A tyrosine, lying beside a methionine and a valine on one helix, marks this site on the DUF1311 domain-containing protein of Pseudomonas fluorescens.

Target: MHGRLYLSALLLAGPALASEPSRYSYDEAPTDGYMYAVRYQQAKLACESLPDDLEADYAKAMRLTKEASPKFERTYAKGLTANIRWRKPATSEDQQQECEQSQHALRVTVNLARQWFPGGW

Starting design, an 89-residue minibinder: LPALAAGPDSAPTPAELERFRRQVLELIEGHPEAQRILDEALEAIAAHPDHEDDYLELFFRVSNAVVLGRASREAIREILREELDEIRA

Predicted complex (target, then binder):
């Protein structure tokens, strides 16, 4: 009930432009804070560096999602201390592939936030 | 960290668990063994003192497989098996 009131309050605060209704998928689960924290940490472990625009977009996606997610801060904190099952790959080619996959996960996460909060981009 | 830090607001609600269950059932449709392991994993999570940690880890692994285009029925079964084994260890 409170989560639905929270979304209703957002609708009351704006003109007739409503945010897209929640269509939960695995990427939109109420554990978003945990996912944001772990995906970022894995990308930092796998990649020497991340593109500046991706880092900026990810931070913005995280801010928008945090404002809308009741469990965000608590699950984010859990994600910061999660036992990440990452092991350095044996070859540089495998590590580059892990980096590319990690960046893709960040980009999908940004894309979901763009769909959830189109007015915030 | 005291054990009370995992109070009622830290556990997944029955509605959250049921939504996750339905989403995974779609991924493993027609795979009875994977469905059995899913039920076992969710029962183990529900019985474990750190329900939210187990749920968060399982949810993350499944979601990540979907995002990366690697969520075959067999891949999901392996994720569920590995997580169940870890909870029981």
């Amino acid at each position: 009930m409170h989560g639905r009131l929270y979304l209703s309050a957002l609708l009351l605060a704006g003109p007739a432009l409503a945010s897209e209704p929640s269509r939960y998928s695995y990427d939109e689960a109420p554990t978003d804070g945990y996912m944001y924290a772990v995906r970022y940490q894995q990308a930092k472990l796998a990649c020497e560096s991340l593109p500046d625009d991706l880092e900026a977009d990810y931070a913005k996606a995280m801010r928008l999602t945090k404002e809308a997610s009741p469990k965000f801060e608590r699950t984010y904190a859990k994600g910061l201390t999660a036992n990440i099952r990452w092991r350095k790959p044996a070859t540089s080619e495998d590590q580059q592939q892990e980096c590319e996959q990690s960046q893709h996960a960040l980009r999908v996460t940004v894309n979901l936030a763009r769909q959830w909060f189109p007015g915030g981009w | 960290l005291p054990a009370l830090a995992a109070g009622p607001d830290s556990a997944p609600t029955p509605a959250e668990l049921e939504r996750f269950r339905r989403q995974v059932l779609e991924l493993i449709e027609g795979h009875p063994e994977a469905q059995r392991i899913l039920d076992e994993a969710l029962e183990a999570i529900a019985a474990h003192p750190d329900h939210e940690d187990d749920y968060l880890e399982l949810f993350f692994r499944v979601s990540n497989a979907v995002v990366l285009g690697r969520a075959s029925r067999e891949a999901i079964r392996e994720i569920l098996r590995e997580e169940l084994d870890e909870i029981r260890a």

Every structure and binding effect here is computed, not measured. Each round mutates the current lead, the best binder so far, and is compared with it.

What does L27M do to complex formation? It is predicted to disfavour it. Binder L27, in helix 1, has no steady target contact, and the variant has no reliable pose, so contacts leave the loss unexplained.

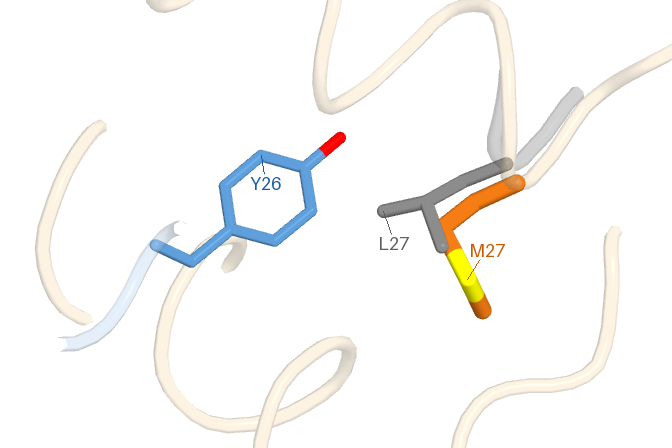
L27M overlaid on the earlier pose near target Y26, with the old side chain gray, the new one orange and target residues blue. Here and below, any dashes link polar atoms that lie close in one sampled model; the discussion ignores those that don't recur across predictions.

Is V24F worth synthesizing for tighter binding? No, predicted binding is far worse. Binder V24 also makes no lasting contact, and the variant cannot be placed confidently. The bulky ring may disturb how helix 1 packs.

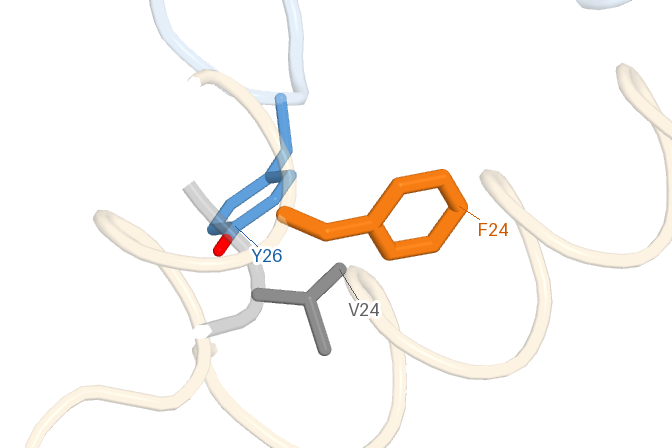
V24F overlaid on the earlier pose near target Y26.

Is D53W/S63F a favourable change? No, it is predicted to be very unfavourable. In binder helix 3, D53 forms a salt bridge with target K78 and S63 a hydrogen bond with target R39. No convincing pose remains, and either aromatic replacement could be responsible.

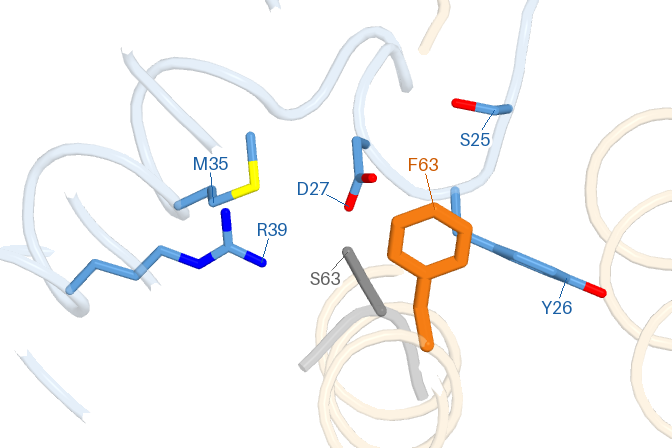
S63F overlaid on the earlier pose near target S25, Y26, D27, M35 and R39.

Would E57S make a poorer binder? Yes, in the prediction. The helix 3 glutamate pairs with target R85, a salt bridge that short, neutral serine cannot make, which may be why the pose becomes uncertain.

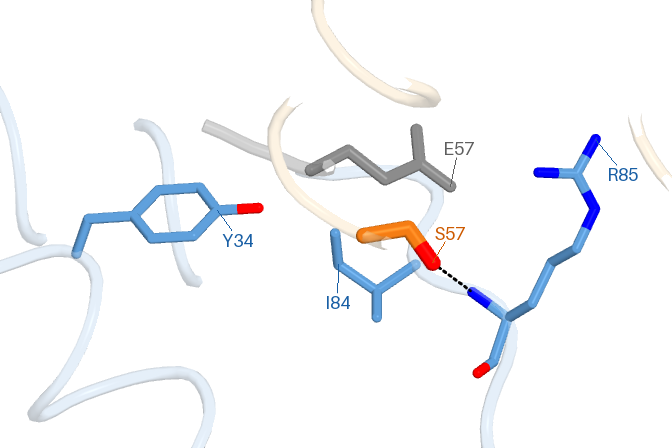
E57S with target Y34, I84 and R85.

Which way does Y55Q move binding? Downward, as modelled. Binder Y55 only grazes target T31, yet the variant has no dependable pose. The ring might support the binder's own fold.

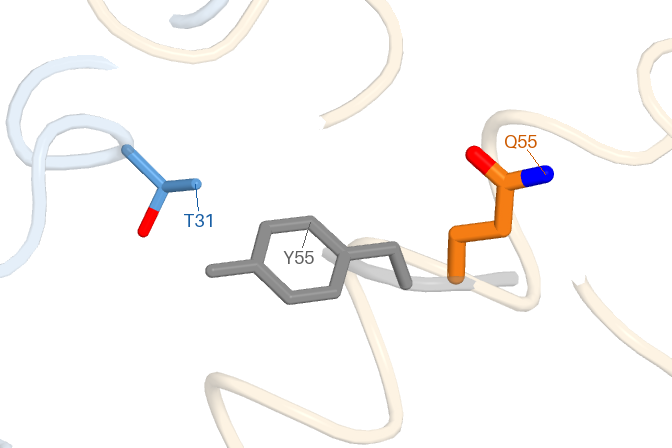
Y55Q overlaid on the earlier pose near target T31.

Does R61Y improve binding, or is it a liability? It is a serious predicted liability. Binder R61 sits close to the like charge of target R85, so removing it might seem helpful. Instead the pose becomes unreliable, for reasons the contacts do not reveal.

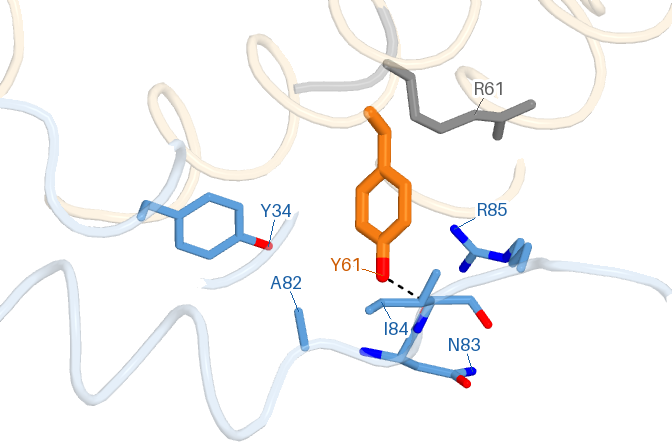
R61Y with target Y34, A82, N83, I84 and R85.

How does D9G/F59K affect complex formation? It is predicted to favour it, and becomes the current lead. In a binder loop, D9 brushes target K71 and R74, while G9 brushes only R74. In helix 3, F59 hardly reaches target T31, whereas K59 forms a salt bridge with target D32. The pose shifts, and binder S63 settles against target M35. The charge pair is a plausible cause, though neither mutation is tested alone.

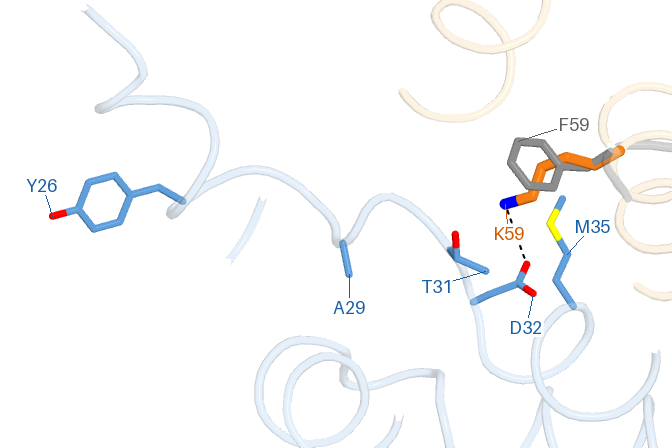
F59K with target Y26, A29, T31, D32 and M35.

Is F60P worth making? No, it is expected to bind far worse. Binder F60 rests on target Y34, M35 and V38. Proline removes that ring and probably distorts helix 3, leaving no trustworthy pose.

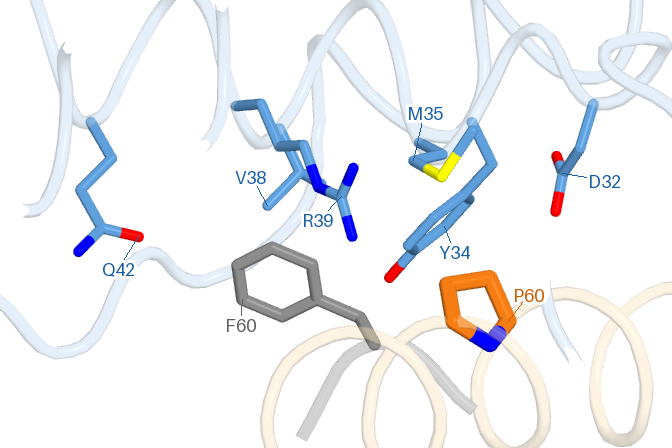
F60P with target D32, Y34, M35, V38, R39 and Q42.

Could E86K be called favourable? It is predicted to be neutral, and is not kept. Binder E86, in helix 4, now only skims target R85, and lysine makes no steady contact, so little seems at stake. Binder R61 also loses its proximity to R85.

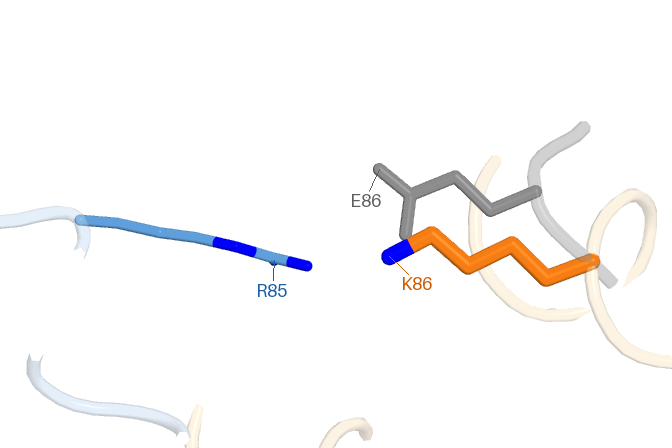
E86K with target R85.

Suppose A11R/S63V were present: would binding suffer? Yes, severely, by prediction. Binder loop residue A11 lightly touches target K71, while S63 lies against target M35 and hydrogen-bonds to R39. The variant has no credible pose. Arginine may repel K71 and valine lacks serine's hydroxyl, but their effects cannot be separated.

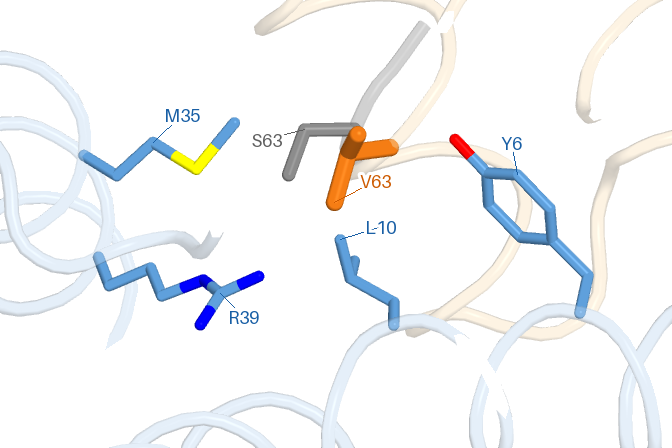
S63V with target Y6, L10, M35 and R39.

In which direction does F60H take binding? Predicted binding goes down. Histidine still meets target Y34 and V38 but loses M35. A smaller, more polar ring probably covers this hydrophobic patch less well.

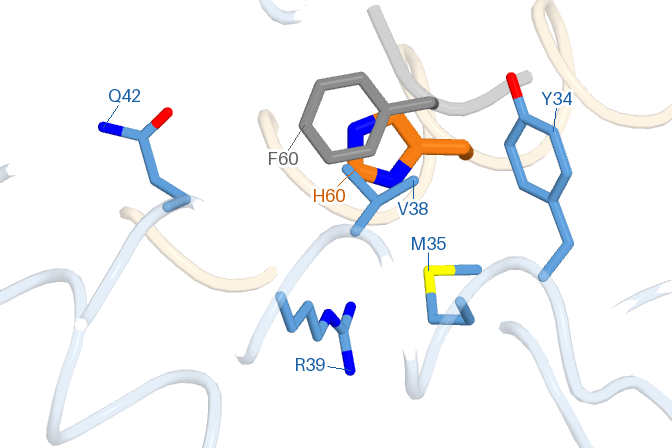
F60H with target Y34, M35, V38, R39 and Q42.

Is K59W a help or a liability? A major liability, as computed. Tryptophan cannot keep the salt bridge to target D32, and the pose is no longer dependable. Together with the earlier phenylalanine, this suggests the position suits positive charge over aromatic bulk.

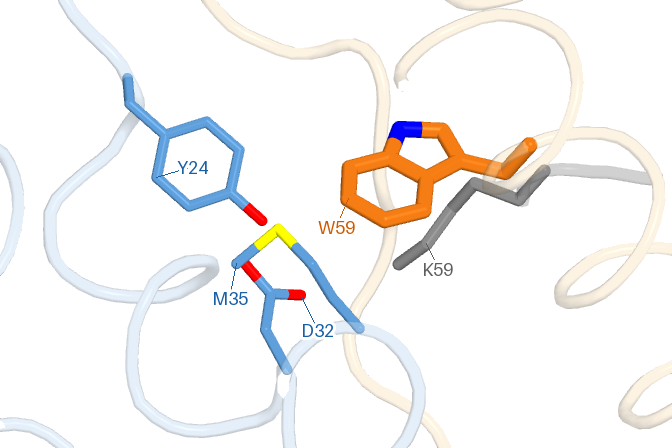
K59W with target Y24, D32 and M35.

What is the outcome of E52K for the complex? Its formation is predicted to be strongly disfavoured. Binder E52, in helix 3, forms salt bridges with target R74 and K78 and lies against the latter. Lysine presumably turns attraction into repulsion, and no firm pose emerges.

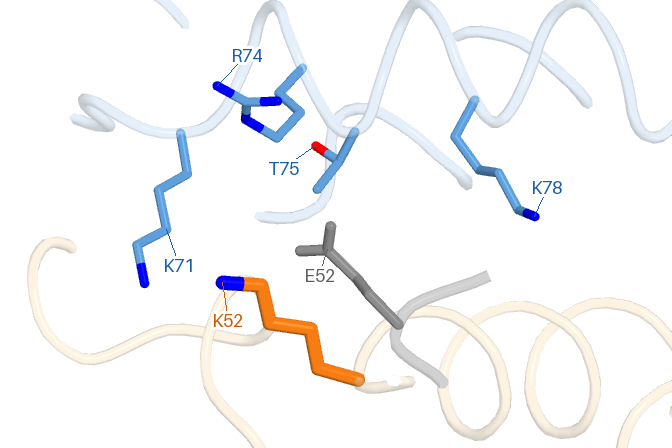
E52K with target K71, R74, T75 and K78.

Does N64Q merit synthesis? Yes, predicted binding improves, and it becomes the current lead. Binder N64, in helix 3, scarcely reaches target R39. Glutamine carries the same amide one carbon farther and hydrogen-bonds to target R39 and Q42. The pose shifts, and binder R19 gains packing and a salt bridge with target D27.

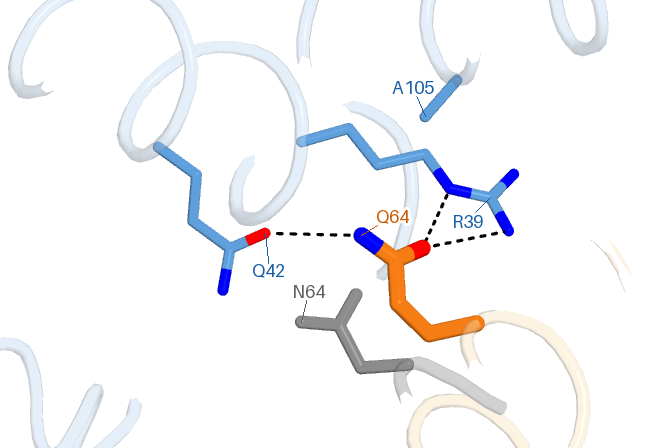
N64Q with target R39, Q42 and A105.

Would you call Q23L favourable? Yes, the prediction is favourable, and it is carried forward. In binder helix 1, Q23 hydrogen-bonds to the backbone of target S25 and leans on Y26. In a shifted pose, leucine nestles against target Y24, D27 and E28, and this nonpolar packing may outweigh the lost bond. Binder R19 trades its earlier contacts with D27 for a hydrogen bond to that residue's backbone, and binder F20 leaves target Y26.

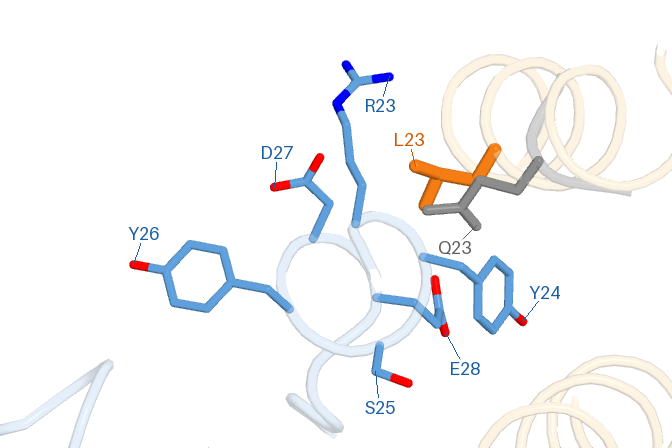
Q23L with target R23, Y24, S25, Y26, D27 and E28.

With S10A, would the binder be poorer? Yes, it is predicted to be. Binder loop residue S10 grazes target K71 and R74, and alanine grazes only R74. So small a contact change hardly explains the loss.

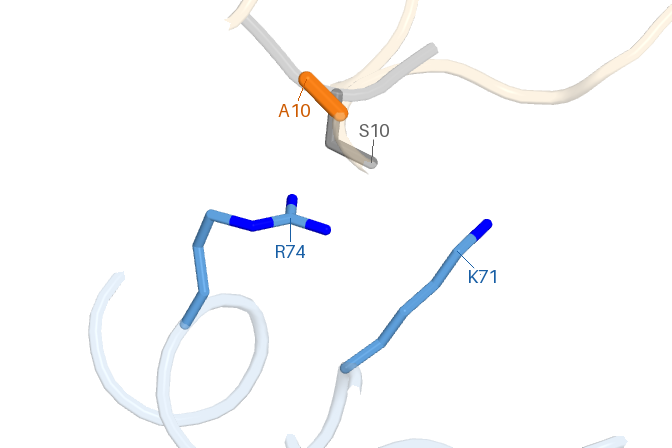
S10A with target K71 and R74.

Where does F60V/L68I send binding? Sharply downward, in the model. Valine still touches target Y34, M35 and V38, but isoleucine barely keeps binder L68's contact with target Q101. Binder R19, L23 and V67 lose contacts with target D27, E28 and H104 respectively, while binder R61 gains packing on target R85. Beta-branched side chains may seat helix 3 poorly, though neither mutation can be singled out.

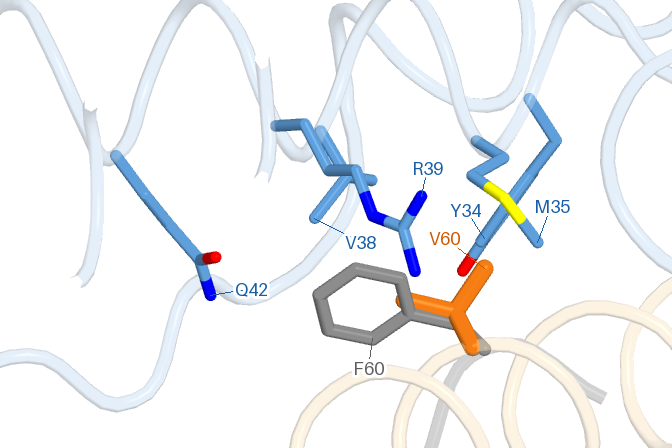
F60V with target Y34, M35, V38, R39 and Q42.

Does E26L/E86S help or hurt? Neither, by prediction, and it is not kept. Binder E26 and E86 give up salt bridges with target R23 and R85, and their replacements make no steady contact. The pose shifts, binder R19 loses target D27, and binder L23 leaves target Y24 and D27. The contacts do not explain why this costs so little.

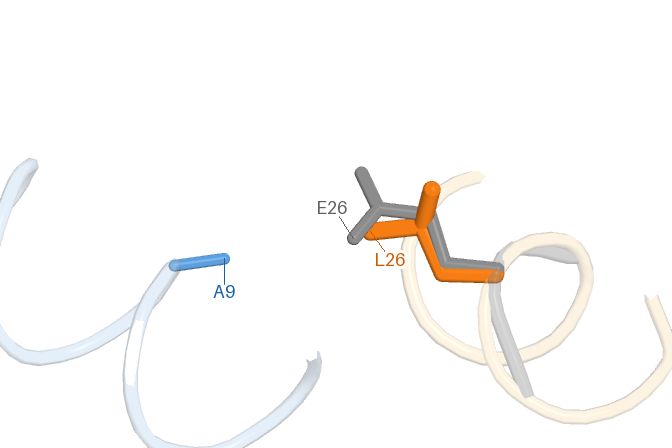
E26L near target A9, with the old binder laid onto the new pose.

What would Q64N do to complex formation? It is predicted to disfavour it strongly. The shorter amide loses the hydrogen bonds to target R39 and Q42 and only brushes R39. As the pose shifts, binder R19, L23 and L27 lose contacts with target D27, E28 and Y24 respectively. Reach again appears to matter.

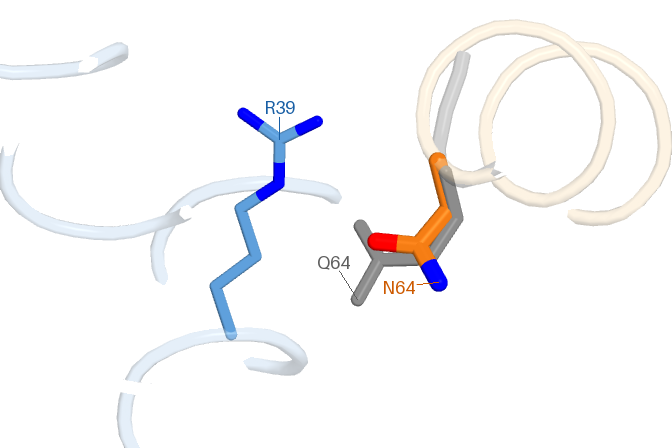
Q64N near target R39, with the old binder laid onto the new pose.

The best design overall carries D9G/Q23L/F59K/N64Q. It has a confidently modelled interface and is predicted to bind far better than the start.

Final design: LPALAAGPGSAPTPAELERFRRLVLELIEGHPEAQRILDEALEAIAAHPDHEDDYLELKFRVSQAVVLGRASREAIREILREELDEIRA

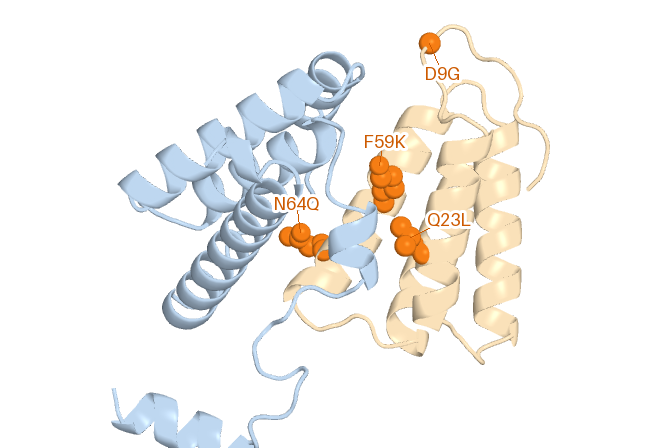
The whole final complex, target pale blue and binder pale orange, with side chains that differ from the start as orange spheres.

So what does this target want from a binder? The predictions favour an interface carried by helix 3, with phenylalanine at 60 on target Y34, M35 and V38. Around it they favour an acid at 52 facing target R74 and K78, lysine at 59 pairing with target E28 and D32, and glutamine at 64, long enough to reach target R39 and Q42. In helix 1, they favour leucine at 23 against target Y24, D27 and E28. Binder D53, S63 and L68 look worth keeping, though they are only changed alongside other residues, while the acids at 26 and 86 appear dispensable.

The predictions argue against reversing the charge at 52, removing it at 57, shortening 64, putting proline or histidine at 60, and placing aromatics at 24, 59 or 61. Even binder residues with little target contact, such as S10 and Y55, are not necessarily free to change.